# Mutating a minibinder against a dirigent protein

The target was a dirigent protein from Mesangiospermae.

Target sequence: MAPFKTSFTILAAFFSLTFLTTIKSETLFARELSAPDQFGLKTEKMTHLRFYLHDIVTAQHPTAVPVAQAATTNTSSTSFGLVLVIDDPLTVGPDLNSTLVGRAQGMFVMSSQSEVSLTMMMNLVFTEGAYKGSTLSVLAQNLVLKNPRELAIVGGTGVFRFARGYIQLRTHTINMTTLNAIVKYDAYALHY

Starting binder sequence: MPVFEHEYDSDTDEADLFLEALRIGRRVARRELGEVTDAFVRIDEYENPDGTITFIYTLTAINHRTGRTLIVAVIFRERPGSRRR

Computed backbone of the complex, before any changes:
Amino acid sequence: MAPFKTSFTILAAFFSLTFLTTIKSETLFARELSAPDQFGLKTEKMTHLRFYLHDIVTAQHPTAVPVAQAATTNTSSTSFGLVLVIDDPLTVGPDLNSTLVGRAQGMFVMSSQSEVSLTMMMNLVFTEGAYKGSTLSVLAQNLVLKNPRELAIVGGTGVFRFARGYIQLRTHTINMTTLNAIVKYDAYALHY
Amino acid sequence: MPVFEHEYDSDTDEADLFLEALRIGRRVARRELGEVTDAFVRIDEYENPDGTITFIYTLTAINHRTGRTLIVAVIFRERPGSRRR
């Protein structure tokens, strides 16, 4: 008789304490998480990705289109003030017909009055293999005439969640008539 | 294929190498082809055994009216020890 009544009272108290502590620990907007291991943040790894970006400005079907410019852009020696939106294919080799591995999507801004320099705001969106559906995020200066030049990786999604790192760019080929370019990308992503 | 070779000091801005290669290639192409209706530049970089860098700019210029093509190579070799002046 007594063990049965005592067990019911203890169980009711236990549920009440569990419910109260759960309510006290939450906020409407935010809560701190104390166990980063639960999110797979144990050991970082470095992934090297090599691919070729094709910036197709002049063609029947361009992948980079100008969308805005300053009144003075056409007389600027650096095309200062030019804004382009891009959707550039990423391929395994320098030939556009080689295997597509993703797309670079975002915008390029000619952002220097004194040198040929882009501010690049883009996502590298992968469409193949273990990285399909994952992205790397780039916000970086690109000194277009330098080889190599370095871009910052400022984040990522999917397998690249919490990514940081850098990308070494080297111009492979540029067509001086069309300004179409093929750029080799060596990305070094630090992630989990 | 015309080939042009130059040395450069290690503190040279690579943009200046590209622009000089373009100047040379454009001049030769205009002289040899007259009209240039298409052109592209391939850029190669090689690290030599002594750690110096060689840049190779290969300009291909085309006159589609005559079917003539010209390939010009401009090579810039890093001068050894030029980092200490």

All structures and outcomes described here were predicted by a structural model and, though plausible, have not been verified by measurement.

## D13Y

The first variant replaced Asp13, a binder loop residue that formed a salt bridge with the target's Lys146. With D13Y, the binder was predicted to hold the target more loosely than its parent, the starting design. The variant could not be placed on the target reliably, so its contacts were unknown. Tyrosine carries no negative charge, which made loss of the salt bridge a likely cause. Asp13 was kept.

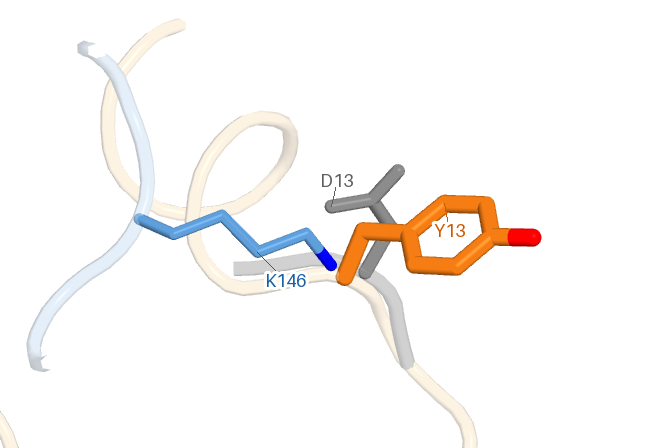
D13Y laid onto the parent's pose, with the old side chain in gray, the new one in orange and the target's Lys146 in blue. Throughout, dashed lines are the polar contacts of just the one model drawn; some don't hold up in repeat predictions, and the text doesn't count them.

## F40I and V41M

On the binder's second strand, Phe40 rested against the target's Asn175, while Val41 made a backbone hydrogen bond with Ile174 and touched Met176. In silico, the affinity of the F40I and V41M variant improved over the parent's.

Ile40 still met Asn175 and Met41 kept the backbone bond, but position 41 no longer packed against Met176, and binder Ala39 lost a backbone hydrogen bond to the target's Thr177. These contacts did not explain the gain, and neither mutation could be credited alone. This variant became the parent.

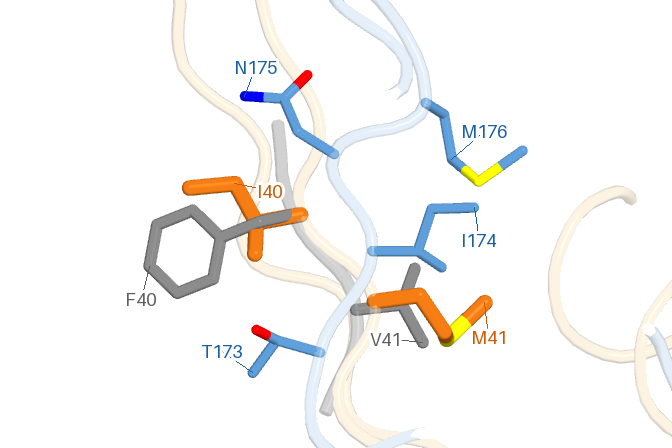
F40I and V41M beside target residues Thr173 to Met176.

## D38H

Asp38, on the same binder strand, formed a hydrogen bond with the target's Asn175. When D38H was made, the binder was predicted to bind worse. His38 lay against the target's Thr177 instead, and binder Ala39 regained its bond to that threonine. The carboxylate's hydrogen bond to the Asn175 amide was probably worth more than these replacements, and the parent stayed unchanged.

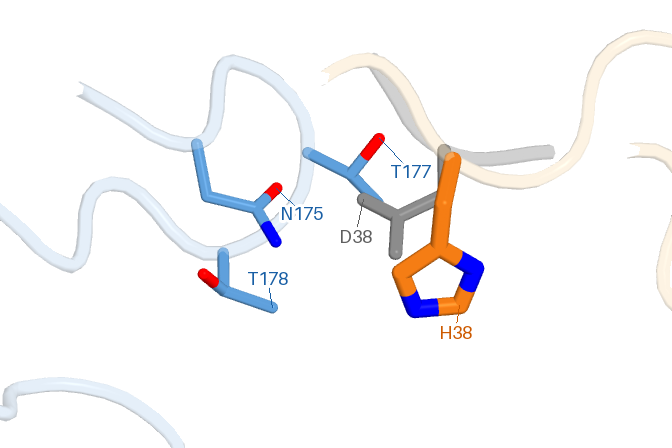
D38H with the target's Asn175, Thr177 and Thr178.

## M41G and R42L

Binder Met41 paired its backbone with the target's Ile174, and neighbouring Arg42 leaned on the target's Thr173. With M41G and R42L introduced, the computed verdict was a severe impairment, and both were discarded. No dependable bound structure emerged. Glycine is flexible and forms strands poorly, so it may have loosened the pairing segment, although a cost from R42L could not be excluded.

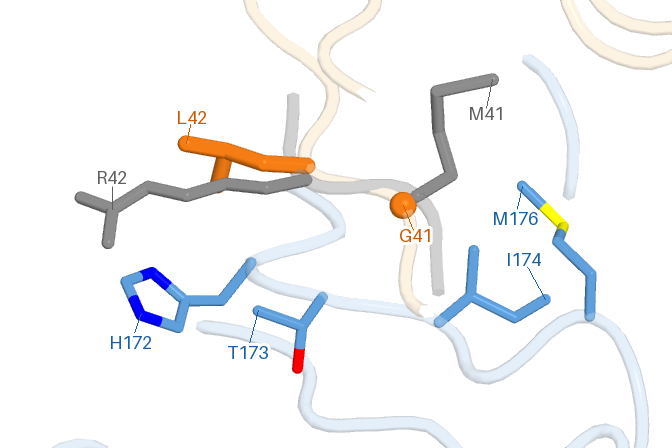
M41G and R42L opposite the target's His172, Thr173, Ile174 and Met176.

## F18L and R42M

Phe18, on the binder's first helix, packed against three hydrophobic target residues, Leu145, Ile174 and Met176, while binder Arg42 contacted Thr173. Together, F18L and R42M were expected to weaken binding. Leu18 only grazed Leu145, and Met42 settled against the target's His172. The smaller leucine probably left the hydrophobic patch poorly covered, but this pair could not separate the two effects. Neither mutation was retained.

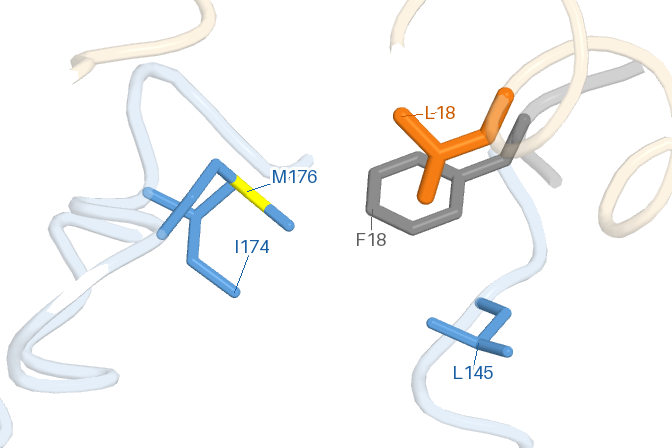
F18L facing the target's Leu145, Ile174 and Met176.

## A39V and M41V

Binder Ala39 and Met41 made backbone hydrogen bonds with the target's Met176 and Ile174, respectively. Carrying A39V and the reversion M41V, the binder was modelled as binding about as tightly as the parent. Both bonds persisted, and Val41 again touched Met176. Valine suits strands, which may explain why the pairing tolerated it at both positions. With no clear advantage to the variant, the parent was kept.

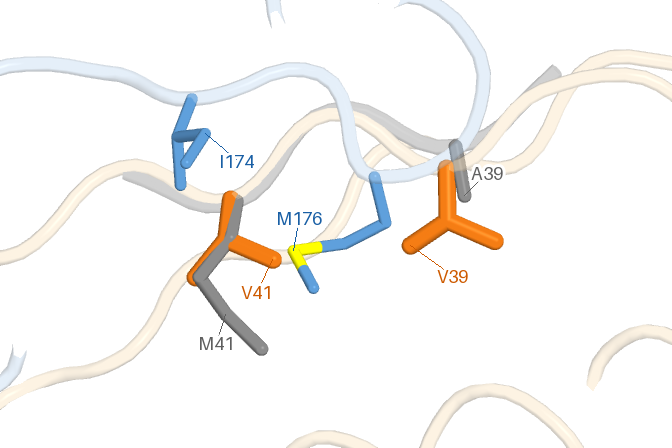
A39V and M41V alongside the target's Ile174 and Met176.

## I40V

I40V trimmed one carbon from binder Ile40, which lay against the target's Asn175. In silico, this variant's affinity was on par with the parent's. Val40 preserved the contact, suggesting that either β-branched side chain served here and that the extra carbon added little. Ile40 remained in place.

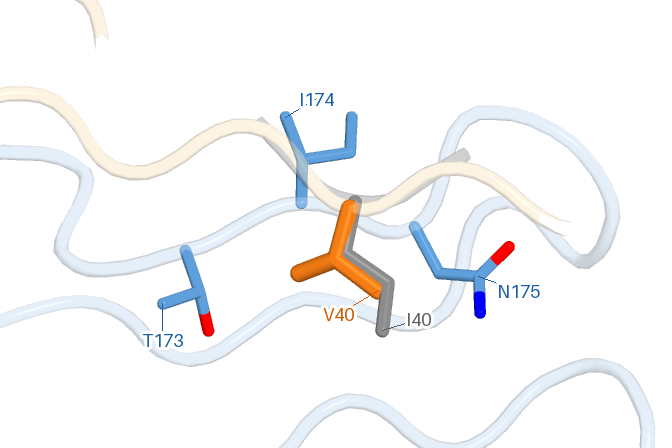
I40V near the target's Thr173, Ile174 and Asn175.

## F18N and E45G

Binder Phe18 covered the target's hydrophobic patch, and Glu45, on the second strand, formed a salt bridge with the target's Arg170. When F18N and E45G were made, predicted binding became far worse, and the pair was dropped. The modelled complex was too uncertain to interpret. Asparagine is a poor match for a nonpolar surface and glycine cannot form a salt bridge, so two separate anchors may have gone at once.

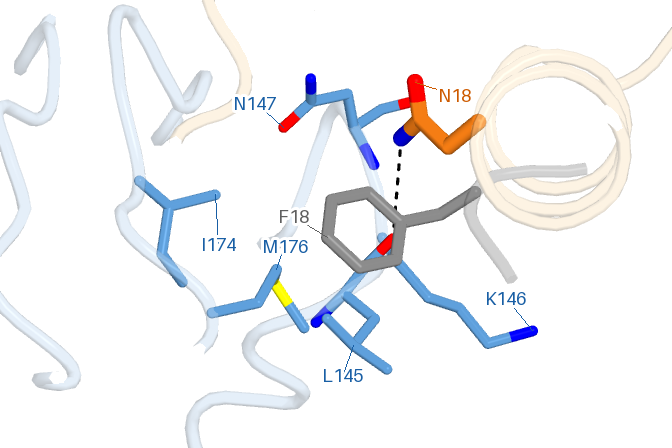
F18N with target residues including Leu145, Ile174 and Met176.

## F18Y and R26W

Both mutations fell on the binder's first helix, where Phe18 sat on the hydrophobic patch and Arg26 just brushed the target's Met176. For F18Y with R26W, the computed verdict was a large loss of binding, so the parent stood.

Tyr18 made only glancing contact with Leu145, Ile174 and Met176, and Trp26 found no consistent partner. Other contacts shifted too. Binder Glu14 traded its hydrogen bond to the target's Asn147 backbone for a salt bridge with Arg170, binder Ala15 moved from Leu145 to Lys146, and binder Ala39 gained packing against Met176. One reading was that the nonpolar patch could not accommodate tyrosine's hydroxyl and the helix moved, though Trp26 may also have contributed.

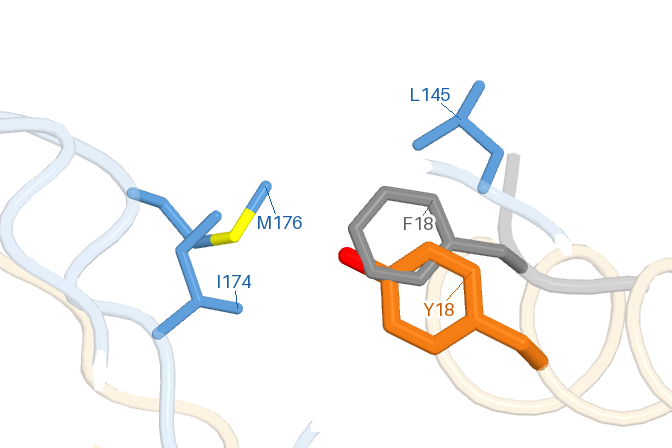
F18Y beside the target's Leu145, Ile174 and Met176.

## F18S and R42P

This variant altered binder Phe18, over the hydrophobic patch, and Arg42, which rested on the target's Thr173. F18S and R42P were expected to weaken binding greatly and were not carried forward. The model gave no trustworthy placement. Either mutation could have been responsible: serine is too small and polar to stand in for a phenyl ring, and proline tends to distort strands and lacks a backbone amide hydrogen.

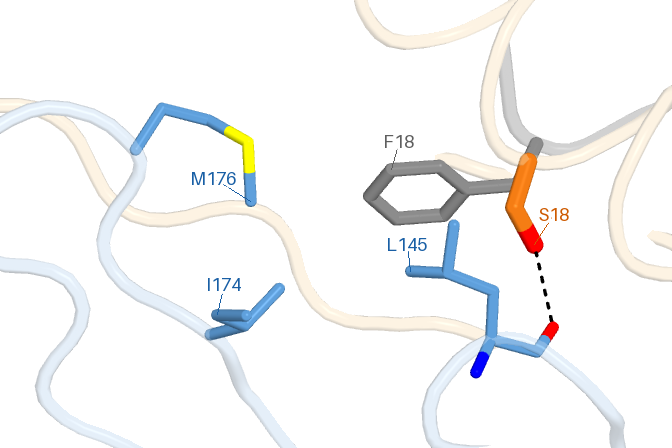
F18S at the target's Leu145, Ile174 and Met176.

## A39R

Binder Ala39 was joined to the target's Met176 through a backbone hydrogen bond. With A39R, the binder was predicted to bind more loosely. Yet Arg39 kept that bond, packed against Met176 and added a backbone hydrogen bond to the target's Thr177, so the contacts did not account for the decline. Placing a long, charged side chain beside a nonpolar residue may have carried a cost. Ala39 was retained.

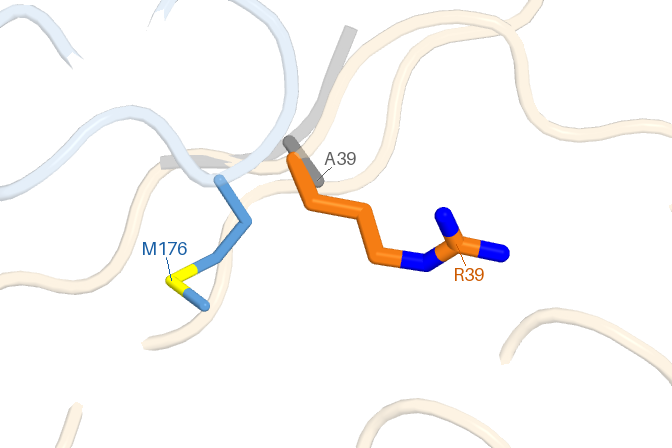
A39R next to the target's Met176.

## F18L

Here the only change was to binder Phe18, whose ring spanned the target's Leu145, Ile174 and Met176. In silico, the F18L variant's affinity declined relative to the parent's. Leu18 scarcely reached Leu145, and new packing of binder Glu14 against target Lys146 and binder Met41 against target Met176 did not compensate.

F18L was therefore unfavorable even without R42M. Hydrophobic character alone seemed insufficient, with the patch probably needing the breadth of a phenyl ring. Phe18 stayed.

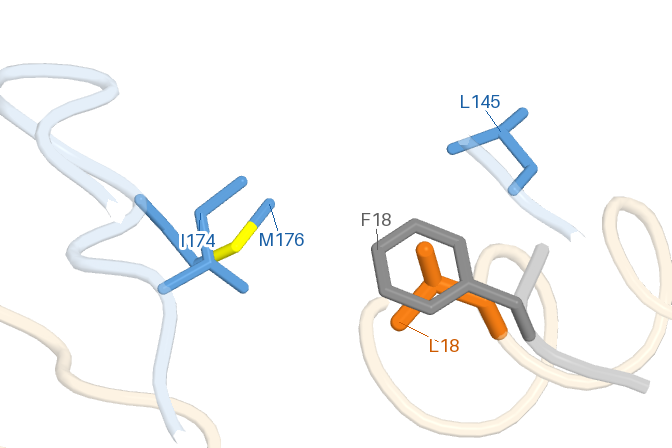
The single mutation F18L with the target's Leu145, Ile174 and Met176.

## F18K and I43L

Besides Phe18 on the patch, this variant changed binder Ile43, a strand residue that touched the target's Thr171 and paired its backbone with His172. Once F18K and I43L were made, the binder was predicted to bind far worse, and both were rejected. Its position on the target was unresolved. A charged lysine on the nonpolar patch was a plausible cause, in keeping with the other Phe18 replacements, but the share due to I43L was unknown.

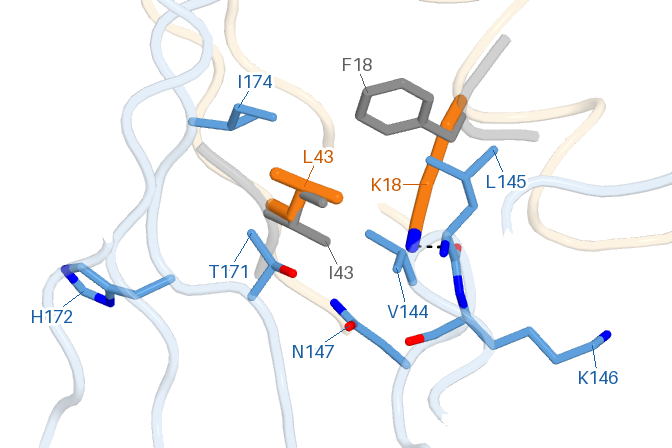
F18K and I43L among target residues including Leu145, Thr171, His172 and Ile174.

## A39T and M41S

A39T and M41S put hydroxyl groups on two binder residues whose backbones bonded to the target's Met176 and Ile174. The modelled verdict for binding was a major impairment, and the parent was left as it was. No reliable contacts could be read. Since valines at both positions had been tolerated, this stretch appeared to prefer nonpolar side chains, though serine's weaker tendency to form strands could also have mattered.

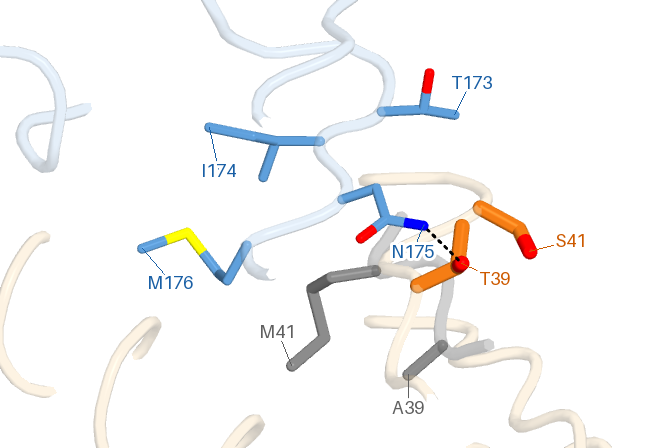
A39T and M41S across from target residues Thr173 to Met176.

## R26Y and D38E

Arg26, on the binder's helix, lightly touched the target's Met176, and Asp38, on its strand, hydrogen-bonded to Asn175. R26Y and D38E were expected to improve binding greatly, and this variant became the parent.

Tyr26 still only skimmed Met176, Glu38 kept the bond to Asn175, and binder Ala39 recovered its backbone hydrogen bond to the target's Thr177. The longer glutamate may have held Asn175 while letting the strand settle more comfortably. However, the Thr177 bond had also appeared with the unfavorable D38H and A39R, so it was no guarantee of a gain, and the benefit could not be assigned to either mutation alone.

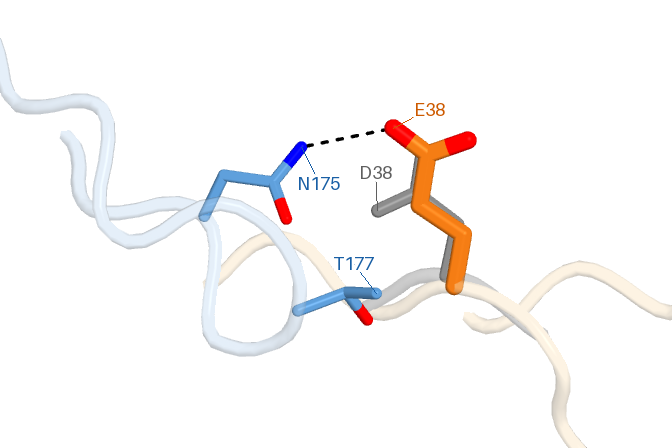
D38E with the target's Asn175 and Thr177.

## I43T

Binder Ile43 packed against the target's Thr171 and shared a backbone hydrogen bond with His172. With I43T, the binder was predicted to grip the target more loosely than the new parent did. Thr43 preserved the backbone pairing and added hydrogen bonds to the target's Asn147 and the backbone of Thr171. Polar groups must give up water to make such bonds, so these probably failed to repay the lost nonpolar packing. Ile43 was kept.

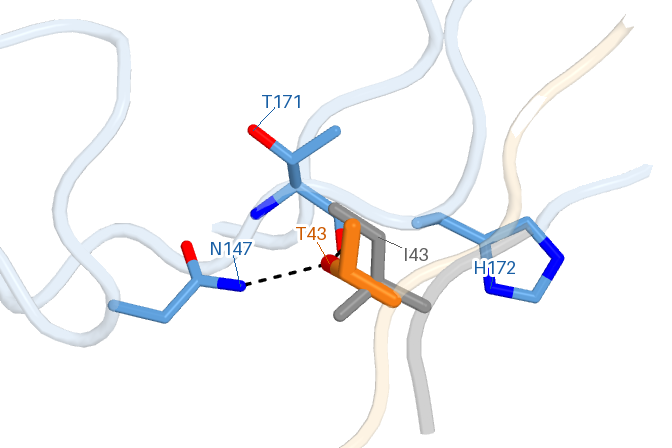
I43T near the target's Asn147, Thr171 and His172.

## E14T

Glu14, at the start of the binder's first helix, hydrogen-bonded to the backbone of the target's Asn147. In silico, the E14T variant's affinity rose above the parent's. Thr14 bonded to the same residue's backbone, and binder Leu19 now packed against the target's Leu145. The shorter side chain may have let the helix sit closer to the hydrophobic patch. This variant became the parent.

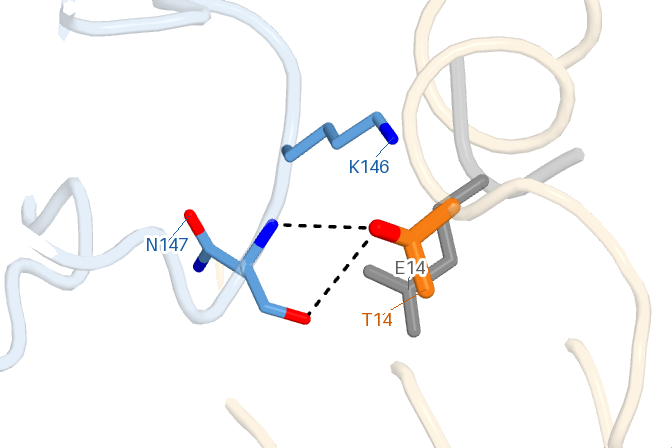
E14T beside the target's Lys146 and Asn147.

## F55E

Phe55, on the binder's third strand, made only marginal contact with the target's Asn147. When F55E was made, the binder was predicted to bind about equally well. Glu55 formed a hydrogen bond with Asn147, but at the rim of an interface, competition from water may leave such a bond with little net value. The mutation was not adopted.

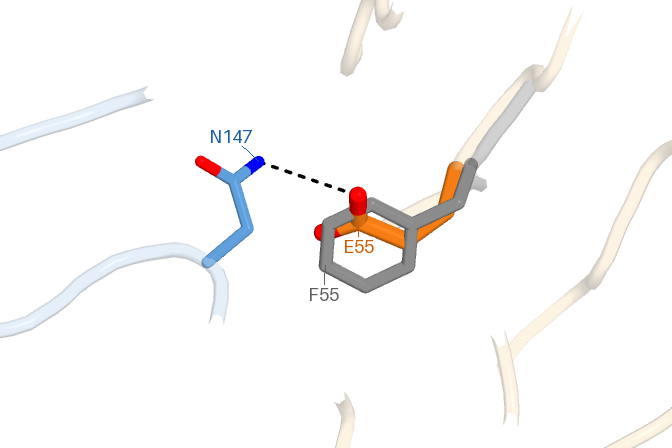
F55E with the target's Asn147.

## The resulting design

The best design overall was the E14T variant, which also carried R26Y, D38E, F40I and V41M. It was predicted to bind far better than the starting design, and its interface was modelled with confidence.

Final binder sequence: MPVFEHEYDSDTDTADLFLEALRIGYRVARRELGEVTEAIMRIDEYENPDGTITFIYTLTAINHRTGRTLIVAVIFRERPGSRRR

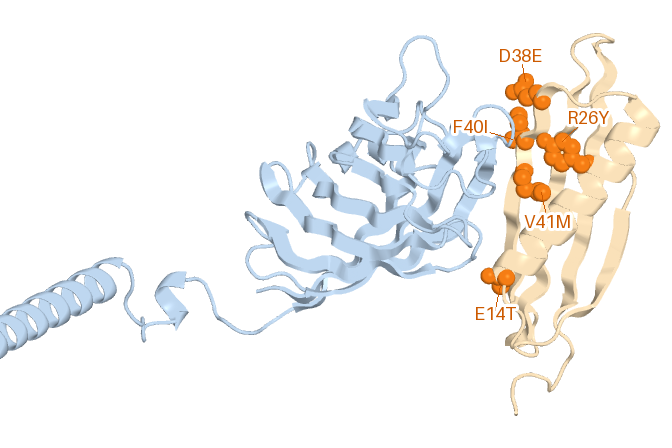
The whole final complex, with the target in pale blue, the binder in pale orange and the side chains that differ from the start as orange spheres.

## What the predictions favored against this target

The predictions favored a binder that laid a strand along target residues Arg170 to Met176 and covered the adjoining hydrophobic patch with a helix. On that helix, position 18 called for phenylalanine to span the target's Leu145, Ile174 and Met176, supported by nonpolar Ala15, Leu19 and Leu22. Every variant lacking Phe18 fared worse, although only leucine was tested alone.

On the strand, binder positions 39, 41 and 43 paired with the backbones of the target's Met176, Ile174 and His172. Nonpolar side chains suited this stretch: alanine or valine at 39, isoleucine or valine at 40, methionine or valine at 41, and isoleucine at 43. Binder Arg42 rested on the target's Thr173 but was never changed alone.

Around this core, the favored design set acidic Asp13 and Glu45 against the target's Lys146 and Arg170, and a short, polar Thr14 against the Asn147 backbone. It held the target's Asn175 with Glu38, whose predicted benefit was seen only together with binder Tyr26.

The predictions argued against shrinking binder position 18 or making it polar, and against replacing the acids at 13 and 38 with aromatic rings. They also disfavored arginine at 39 and variants that put glycine, proline or small polar residues into the pairing strand. Extra hydrogen bonds did not by themselves improve predicted binding, particularly when they came at the expense of nonpolar packing.